User: The target is PqqD family protein, from hydrothermal vent metagenome, and the binder is an 88-residue minibinder.
Target sequence: MKDDTCMPMQKQGMISQLVDGEVLILNNQGAEVHQLNEVASLIWSYCDGAHSIDSIALLLLEKYAVSEMQAAKDTAQTVSQFKEKGLLESVDR
Starting binder sequence: SEKILSFFAKMIYYYVMNPDDDEEEEKELEKELEELAEEYPGAKEAYNAILDMIEEALEEGDEDESKEEVIRKALKLMFKAYKKIRKQ

Here is the predicted structure of the unmutated complex.
């Protein structure tokens, strides 16, 4: 039940490309592609192993006119989706 | 909807990373393209544009330009074409 992604970190070895504020992620076997919308792409950019989910949510408030509660909810949901898709490093952090 | 992105990602990976001249896989890609083009006008134009870019990059390739960089350029071109296809 503890958040294994409390400081989410991008999995290494994938190819990503930013196009018009949206990120495409291709796994290293070319079998799967993931497209992230603009907000998810920004959250993704902070998944460097050095930002907590709460810290990322606060950074969203600087960029988007949303409530603190909505930013926290969107960030947690988005990071959970990254984990479900296998985009994050497995962490014992 | 992800059918378009998945096809082009597979296409890009095949042409950049496959040093073998695998005619069977190329024929499979062309068959999938024909099917995709029936649903999405413009898919063939996008395919040919991406293929031309990949072939030019690999033939002229700066010896320092990695296949990863070629894939990144192809993904950029592909995503822009994808947005045009979706608007039709």
The structures and the changes in binding discussed here are all computed; none has been measured. Does F79E make this binder a better binder? Residue 79 is in the binder's fourth helix.

Model: No, it is predicted to make a worse one, so the starting design stays the running best. The binder's Phe79 lies against Val19, Glu22, Leu24 and Gln35 of the target, a patch that is part greasy and part polar. The model finds no reliable placement for Glu79, so its new contacts can't be read. A likely reason for the loss is charge: the replacement trades a large ring for a negative side chain near the target's own negative Glu22.

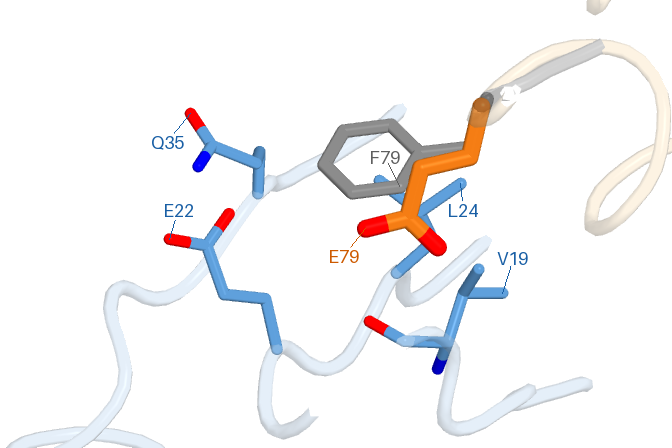
F79E, with the old Phe in gray, the new Glu in orange, and target residues Val19, Glu22, Leu24 and Gln35 in blue. These views use one predicted model apiece and draw its polar contacts as dashes; the description keeps to bonds found in a majority of the models.

User: Judge the variant with A9P, Y13Q, L75F and K76R together: does binding to the target drop? Positions 9 and 13 are in the first helix, 75 and 76 in the fourth.

Model: Yes, the prediction is a large drop, and none of the four is kept. In the running best, the binder's Ala9 touches the target's Val33, Tyr13 covers Gln29 and Gly30, Leu75 rests on Gln17, and Lys76 lies along Gln17 and Val19. After the change the modelled pose can't be trusted at any of these positions. Proline is a poor fit inside a helix, which may contribute, but four replacements arrive at once and the blame can't be divided among them.

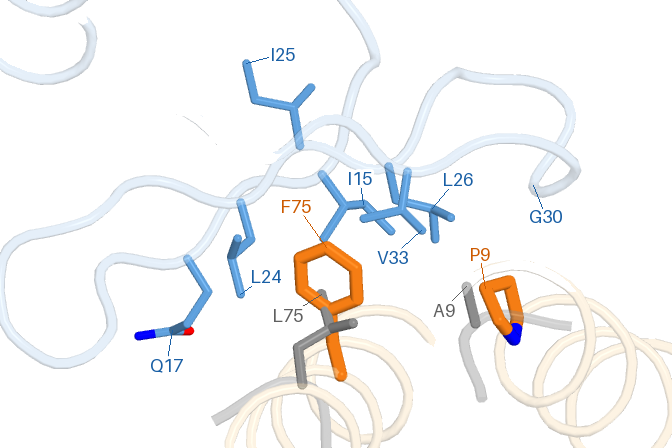
L75F and A9P, shown with target residues Ile15, Gln17, Leu24, Ile25, Leu26, Gly30 and Val33.

User: Is binding to the target worse or better with L5G, R72Q, L75F and F79Y? Residue 5 is in the first helix, the others in the fourth.

Model: Worse, and by a wide margin in the prediction; the starting design remains the running best. Leu5 of the binder only grazes the target's Val33 and Gln35. Arg72 does more: it lies on Ile15, and its side chain hydrogen-bonds to the backbone of Ser16. Leu75 and Phe79 sit on the target as before. No dependable pose emerges for the new residues, so the contacts don't show which replacement does the damage.

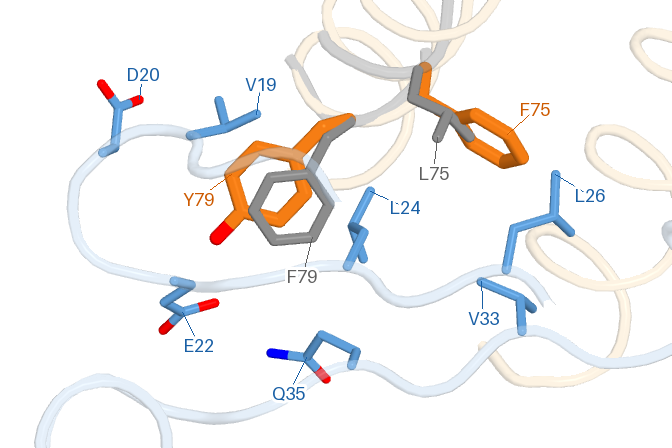
F79Y and L75F laid onto the earlier design's pose, near target residues Val19, Asp20, Glu22, Leu24, Leu26, Val33 and Gln35.

User: Does L75Y, on its own, weaken the interaction between the binder and the target?

Model: Yes, it is predicted to weaken it severely, and Leu75 stays. Leu75 is a mid-sized, greasy residue resting on the target's Gln17. The model can't place Tyr75 with confidence, so what it would touch is unknown. Since this is a single replacement, the predicted loss belongs to it alone. Tyrosine is bulkier than leucine, and the likeliest explanation is that the space here doesn't accept the extra size.

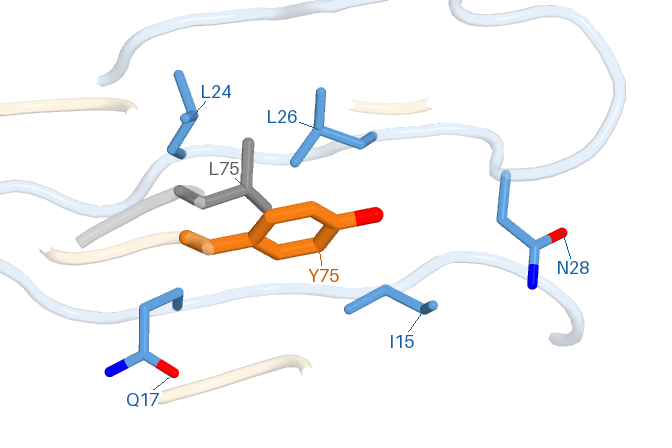
L75Y, with target residues Ile15, Gln17, Leu24, Leu26 and Asn28 drawn.

User: Is the set Y13F, R72K, L75V and K76M likely to strengthen binding?

Model: No, it is probably neutral, so the set isn't adopted. Phe13 keeps Tyr13's contacts with the target's Gln29 and Gly30. Val75 still meets Gln17 and also reaches Leu26, while Met76 keeps Gln17 but gives up Val19. Lys72 stays on Ile15, but the side-chain hydrogen bond to Ser16's backbone is replaced by one from the binder's own backbone to Gln17. The replacements are fairly conservative in size, which probably explains why gains and losses roughly cancel.

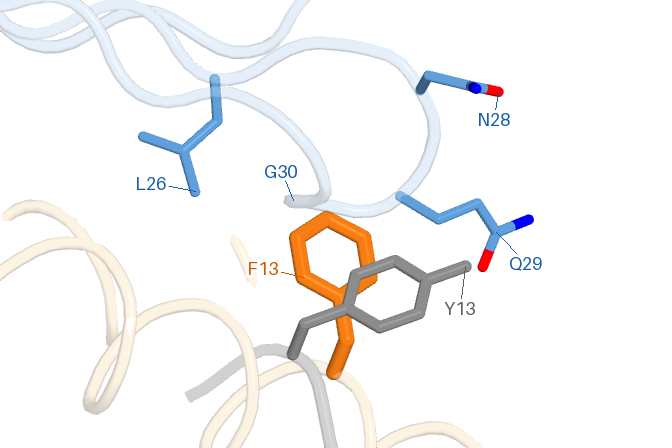
Y13F, beside target residues Leu26, Asn28, Gln29 and Gly30.

User: Describe how the variant with S6N, E39R and F79Y binds the target compared with the running best. Residue 6 is in the first helix, and residue 39 is in the second.

Model: It is predicted to bind more tightly, and all three replacements are carried forward. Ser6 only skims the target's Val33, whereas Asn6 hydrogen-bonds to that residue's backbone. Tyr79 keeps everything Phe79 touched and adds hydrogen bonds to Glu22 and Gln35. The binder's Lys83, which already pairs with Asp20, now forms a salt bridge with Glu22 as well. Residue 39 has no steady contact before or after. The new polar contacts plausibly account for the gain, though the shares of Asn6 and Tyr79 can't be separated.

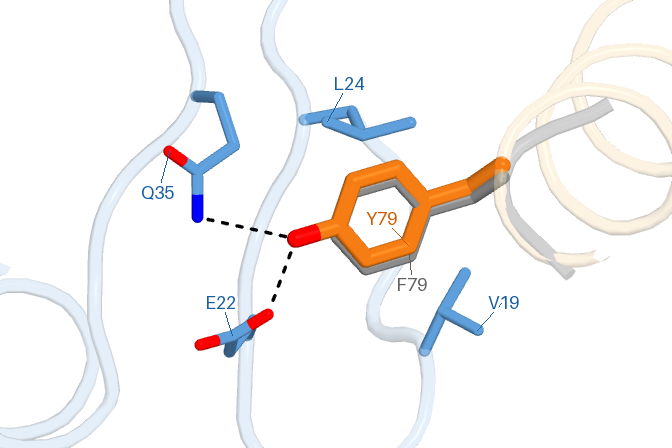
F79Y, against target residues Val19, Glu22, Leu24 and Gln35.

User: Does A9G make this binder a better binder?

Model: Yes, according to the prediction, and Gly9 joins the running best. At first sight the contacts point the other way: Ala9 rests on the target's Val33, while Gly9 only brushes Leu26, Gly30 and Val33, and Lys83 loses its salt bridge with Glu22. The neighbors make up for it, as Leu5 now settles on Val33 and Tyr13 reaches Leu26. Glycine has no side chain, so it may let those two larger residues sit closer to the target.

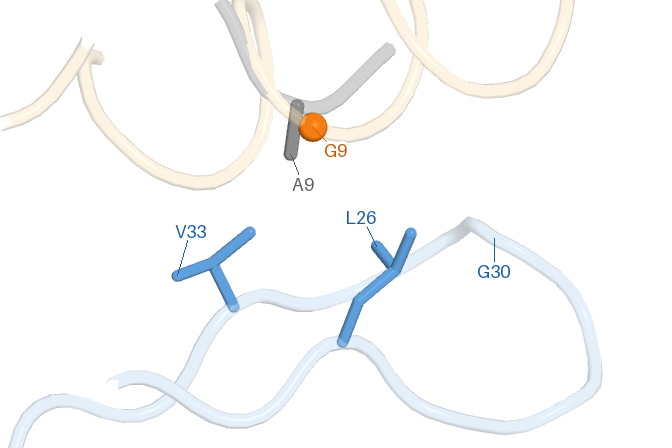
A9G, next to target residues Leu26, Gly30 and Val33.

User: Judge the E63P variant: does binding to the target drop? Residue 63 is in a loop of the binder.

Model: No, predicted binding holds steady, and Glu63 is retained because the replacement brings no gain. Neither Glu63 nor Pro63 has a steady contact with the target. A position this far from the interface has little direct say in binding, and a loop generally tolerates proline better than a helix does.

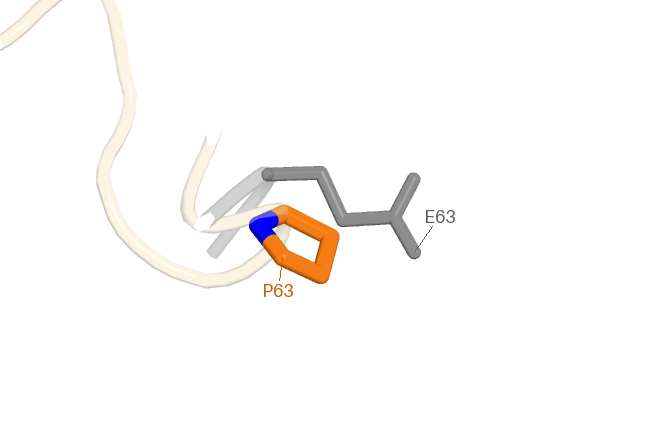
E63P, where no target residue is close enough to be drawn.

User: Is binding to the target worse or better with L75P?

Model: Worse, by a large predicted margin, so Leu75 stays again. Pro75 still touches the target's Gln17, and new contacts even appear elsewhere: Ile12 on Leu26, Tyr13 on Asn28 and Val16 on Ile15. But Tyr13 leaves Gln29, Glu68 leaves Ile15, and Arg72 loses its hydrogen bond to the backbone of Ser16. Proline tends to disrupt a helix, and that probably shifts the residues around it. Keeping one contact doesn't rescue the design.

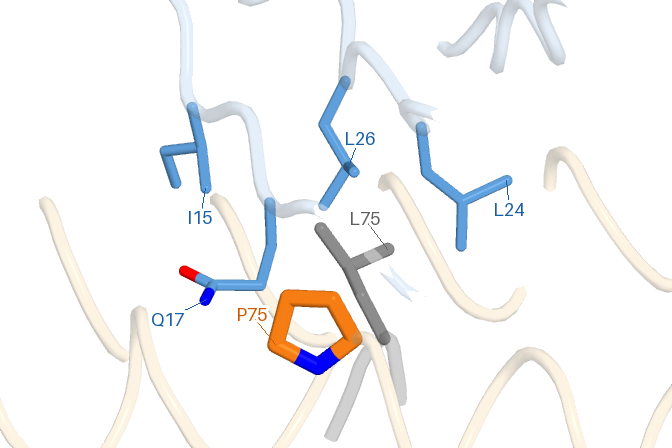
L75P, with target residues Ile15, Gln17, Leu24 and Leu26 drawn.

User: Does the combination R72S, M78T and K83M weaken the interaction between the binder and the target? All three positions are in the fourth helix.

Model: Yes, the model expects a weaker interaction, and the running best is unchanged. Arg72's hydrogen bond to Ser16's backbone disappears, and the short Ser72 just grazes Ile15, Ser16 and Gln17. Met83 can't replace Lys83's salt bridge with the target's Asp20. Thr78 does gain a contact with Leu24, and Leu75 picks up Ile15, Ser16 and Leu26, but Tyr79 loses its hold on Gln35 and Tyr13 leaves Leu26. The lost polar and charged contacts probably outweigh the new ones, though no single replacement can be held responsible.

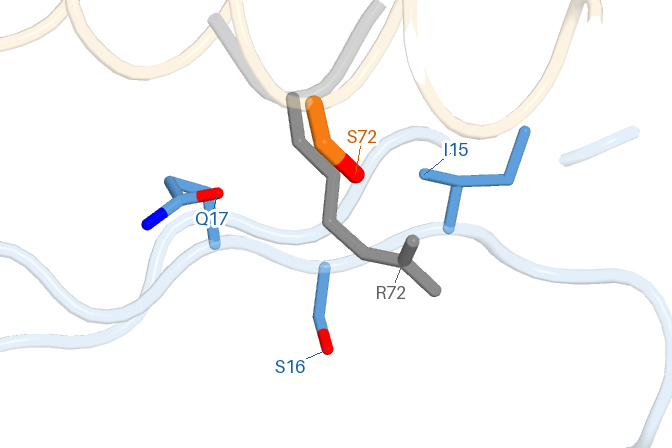
R72S, near target residues Ile15, Ser16 and Gln17.

User: Is the trio N6Q, L36I and Y79F likely to strengthen binding? Residue 36 is in the second helix.

Model: No, it probably weakens it, and all three are dropped. Gln6 keeps the hydrogen bond to the backbone of the target's Val33, but Asn6's contact with Glu32 is gone. Phe79 still covers Val19, Glu22, Leu24 and Gln35, yet without Tyr79's hydrogen bonds to Glu22 and Gln35. Lys83 also loses its salt bridge with Asp20. Residue 36 has no steady contact either way. The missing polar contacts are a reasonable explanation, with the weight of each left open.

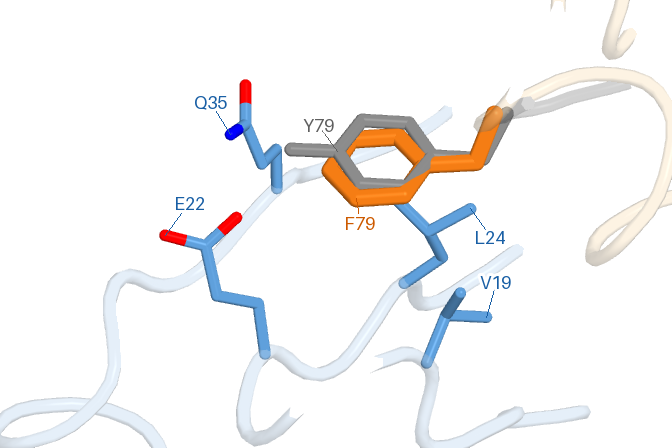
Y79F, against target residues Val19, Glu22, Leu24 and Gln35.

User: Describe how the variant with Y13L, I71W, R72H and M78L binds the target compared with the running best. Residue 71 is in the fourth helix.

Model: It is predicted to bind much more weakly, so none of the four is kept. Leu13 stays on Leu26 but exchanges Gln29 and Gly30 for Asn28 and Ala31. Trp71 keeps Ile15 and adds Leu26, His72 holds Ser16's backbone and adds a hydrogen bond to Gln17, and Leu78 finds Val33. Against this, Tyr79 loses its contacts with Gln35 and Glu68 leaves Ile15. Several new contacts form and the prediction still falls sharply, so the contact changes don't fully explain this result.

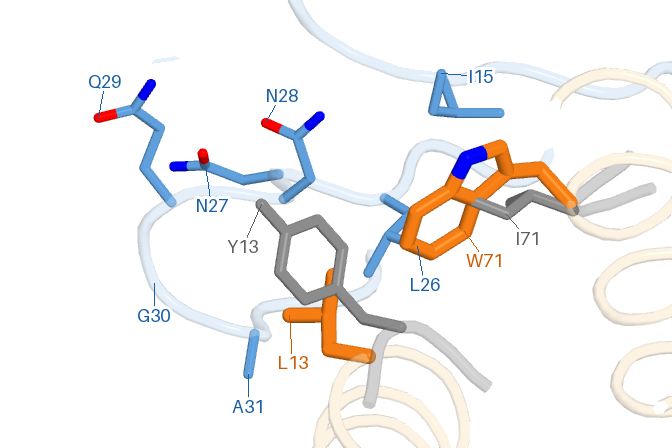
Y13L and I71W, with target residues Ile15, Leu26, Asn27, Asn28, Gln29, Gly30 and Ala31 drawn.

User: Does G9F make this binder a better binder?

Model: No, it is predicted to be a far worse one, and Gly9 stays. Phe9 itself makes more contact than glycine did, lying on the target's Leu26, Ala31 and Val33. The cost appears next door, where Tyr13 loses Leu26, Gln29 and Gly30 altogether. The bulky ring probably takes up room that Tyr13 needs.

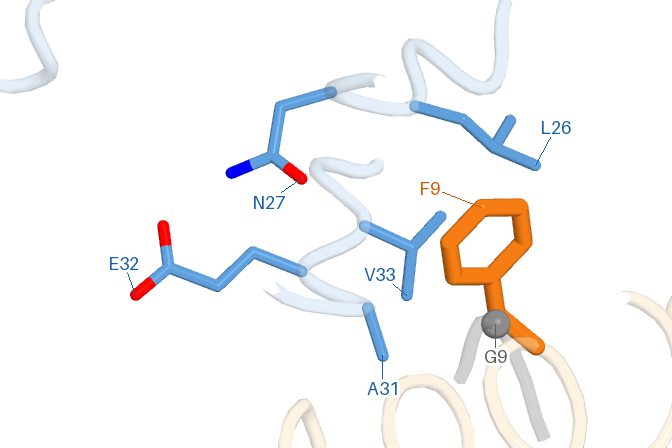
G9F, among target residues Leu26, Asn27, Ala31, Glu32 and Val33.

User: Judge the Y13E variant: does binding to the target drop?

Model: Yes, a large drop is predicted, and Tyr13 remains. Tyr13 spreads over the target's Leu26, Gln29 and Gly30, while Glu13 keeps only Gly30. No other replacement is involved, so the loss can be assigned to this position. Glutamate has no aromatic ring and carries a charge, which likely makes it a poor partner for a surface that includes Leu26.

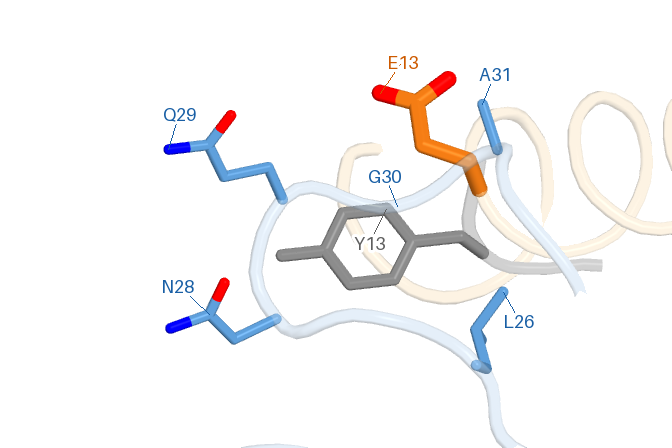
Y13E, beside target residues Leu26, Asn28, Gln29, Gly30 and Ala31.

User: Is binding to the target worse or better with K10R, K31R, E55A and R72Q? Residue 10 is in the first helix, 31 in the second and 55 in the third.

Model: Better, by the model's estimate, and all four enter the running best. Lys10 merely grazes Gly30 and Ala31 of the target, while Arg10 settles on Ala31. Gln72 keeps the hydrogen bond to Ser16's backbone and also lies on Ile15 and Gln17. Residues 31 and 55 have no steady contact before or after. The fuller contacts at 10 and 72 may be behind the gain, but the replacements come together and their shares are unknown.

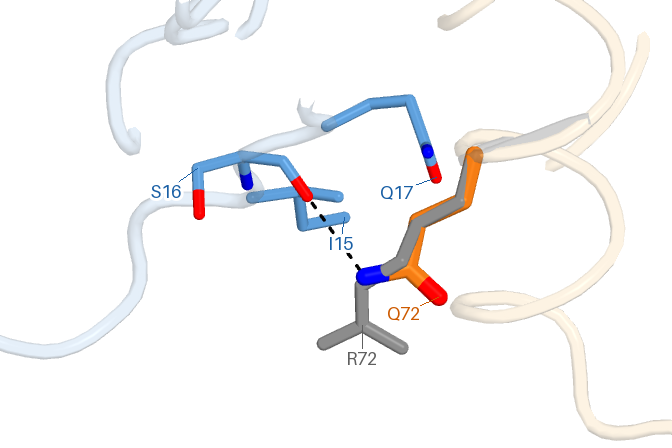
R72Q, next to target residues Ile15, Ser16 and Gln17.

User: Does the set L5Y, I71L and K83E weaken the interaction between the binder and the target?

Model: Yes, strongly, in the prediction, and the running best stands. Tyr5 looks good in isolation: it keeps the target's Val33 and gains both contact and a hydrogen bond with Gln35. Leu71 stays on Ile15. Glu83, however, has no steady contact where Lys83 had paired with Asp20. Elsewhere, Asn6 leaves Glu32, Gln72 leaves Ile15, and Tyr79 loses its hydrogen bond to Gln35. Putting a negative charge near the negative Asp20 is a likely contributor, though not an isolated one.

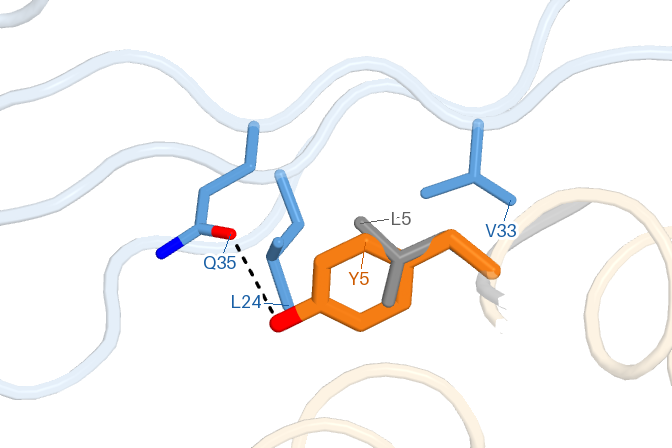
L5Y, near target residues Leu24, Val33 and Gln35.

User: Is the combination L5K, N6A, Y13R and L75R likely to strengthen binding?

Model: No, it probably weakens it a great deal, and nothing is carried forward. The set removes Leu5 from Val33, Asn6 from Glu32 and the backbone of Val33, Tyr13 from Leu26 and Gly30, and Leu75 from Gln17. No trustworthy pose shows what the new side chains do instead. Three greasy or aromatic contact residues become positively charged, which plausibly costs the binder much of its grip, but the four effects can't be told apart.

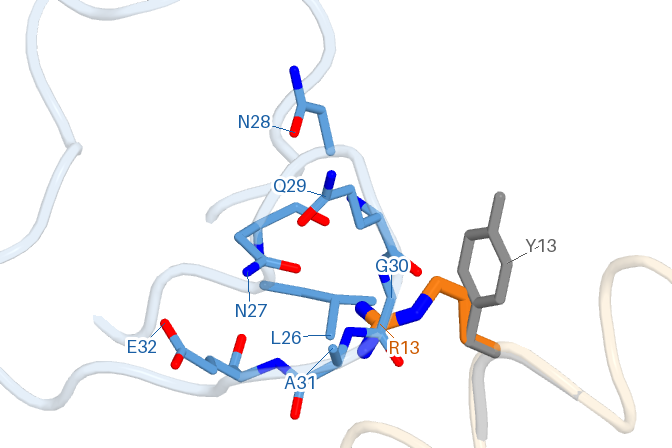
Y13R laid onto the earlier design's pose, with target residues Leu26, Asn27, Asn28, Gln29, Gly30, Ala31 and Glu32 drawn.

User: Describe how the variant with M53Q, E69D and I71V binds the target compared with the running best. Residue 53 is in the third helix, and 69 is in the fourth.

Model: It is predicted to bind just as the running best does, so the three replacements aren't adopted. Val71 keeps Ile71's contact with the target's Ile15, and residues 53 and 69 have no steady contact before or after. Valine is slightly smaller than isoleucine but just as greasy, which fits the flat result.

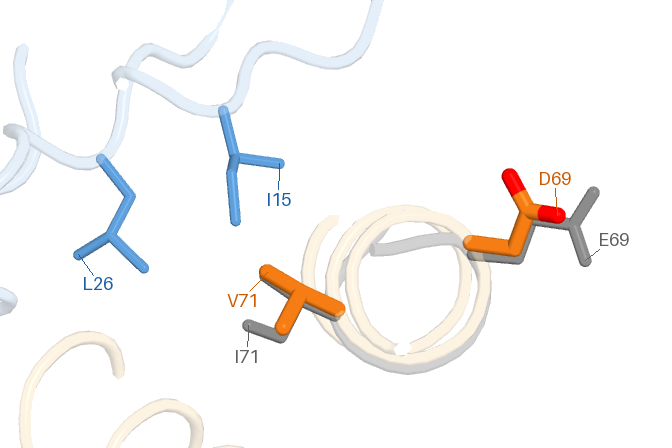
I71V and E69D, with target residues Ile15 and Leu26 drawn.

User: Which design is the overall best, and what does this target want from a binder?

Model: The best is the running best formed by K10R, K31R, E55A and R72Q, on top of S6N, E39R, F79Y and A9G. It is predicted to bind far better than the starting design.
Final binder sequence: SEKILNFFGRMIYYYVMNPDDDEEEEKELERELEELAERYPGAKEAYNAILDMIAEALEEGDEDESKEEVIQKALKLMYKAYKKIRKQ

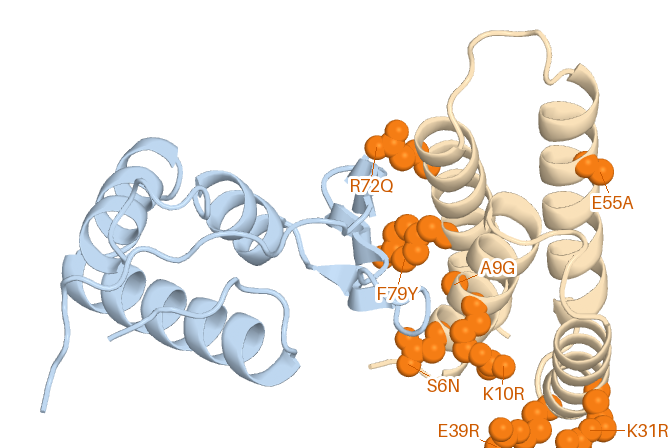
The whole final complex, with the target in pale blue, the binder in pale orange, and side chains that differ from the start as orange spheres.

The interface runs along the binder's first and fourth helices, and the clearest lessons come from single replacements. The predictions favor glycine at 9, where alanine is weaker and phenylalanine much weaker. They favor tyrosine at 13: glutamate alone is costly, while phenylalanine appears in a neutral set. At 75 they favor leucine. Tyrosine and proline each do badly alone, though valine is tolerated in a neutral set.

At 79, an aromatic ring suits the mixed patch around Val19, Glu22, Leu24 and Gln35, and glutamate doesn't. Tyrosine's hydrogen bonds probably help, but its gain and the loss on returning to phenylalanine both came in sets.

Other preferences are less certain for the same reason. Asparagine at 6 can hold Val33's backbone, and leucine at 5 can cover Val33. Glutamine at 72 can reach Ile15, Ser16 and Gln17. Isoleucine or valine at 71 suits Ile15. Lysine at 83 can pair with Asp20, and both sets that remove it are predicted to do worse.

What to avoid is bulk at 9, proline within the contacting helices, and negative charge at 13 or 79. Counting contacts isn't enough either: Phe9 gains several of its own and still displaces Tyr13. Positions away from the target, such as 63, offer little direct leverage.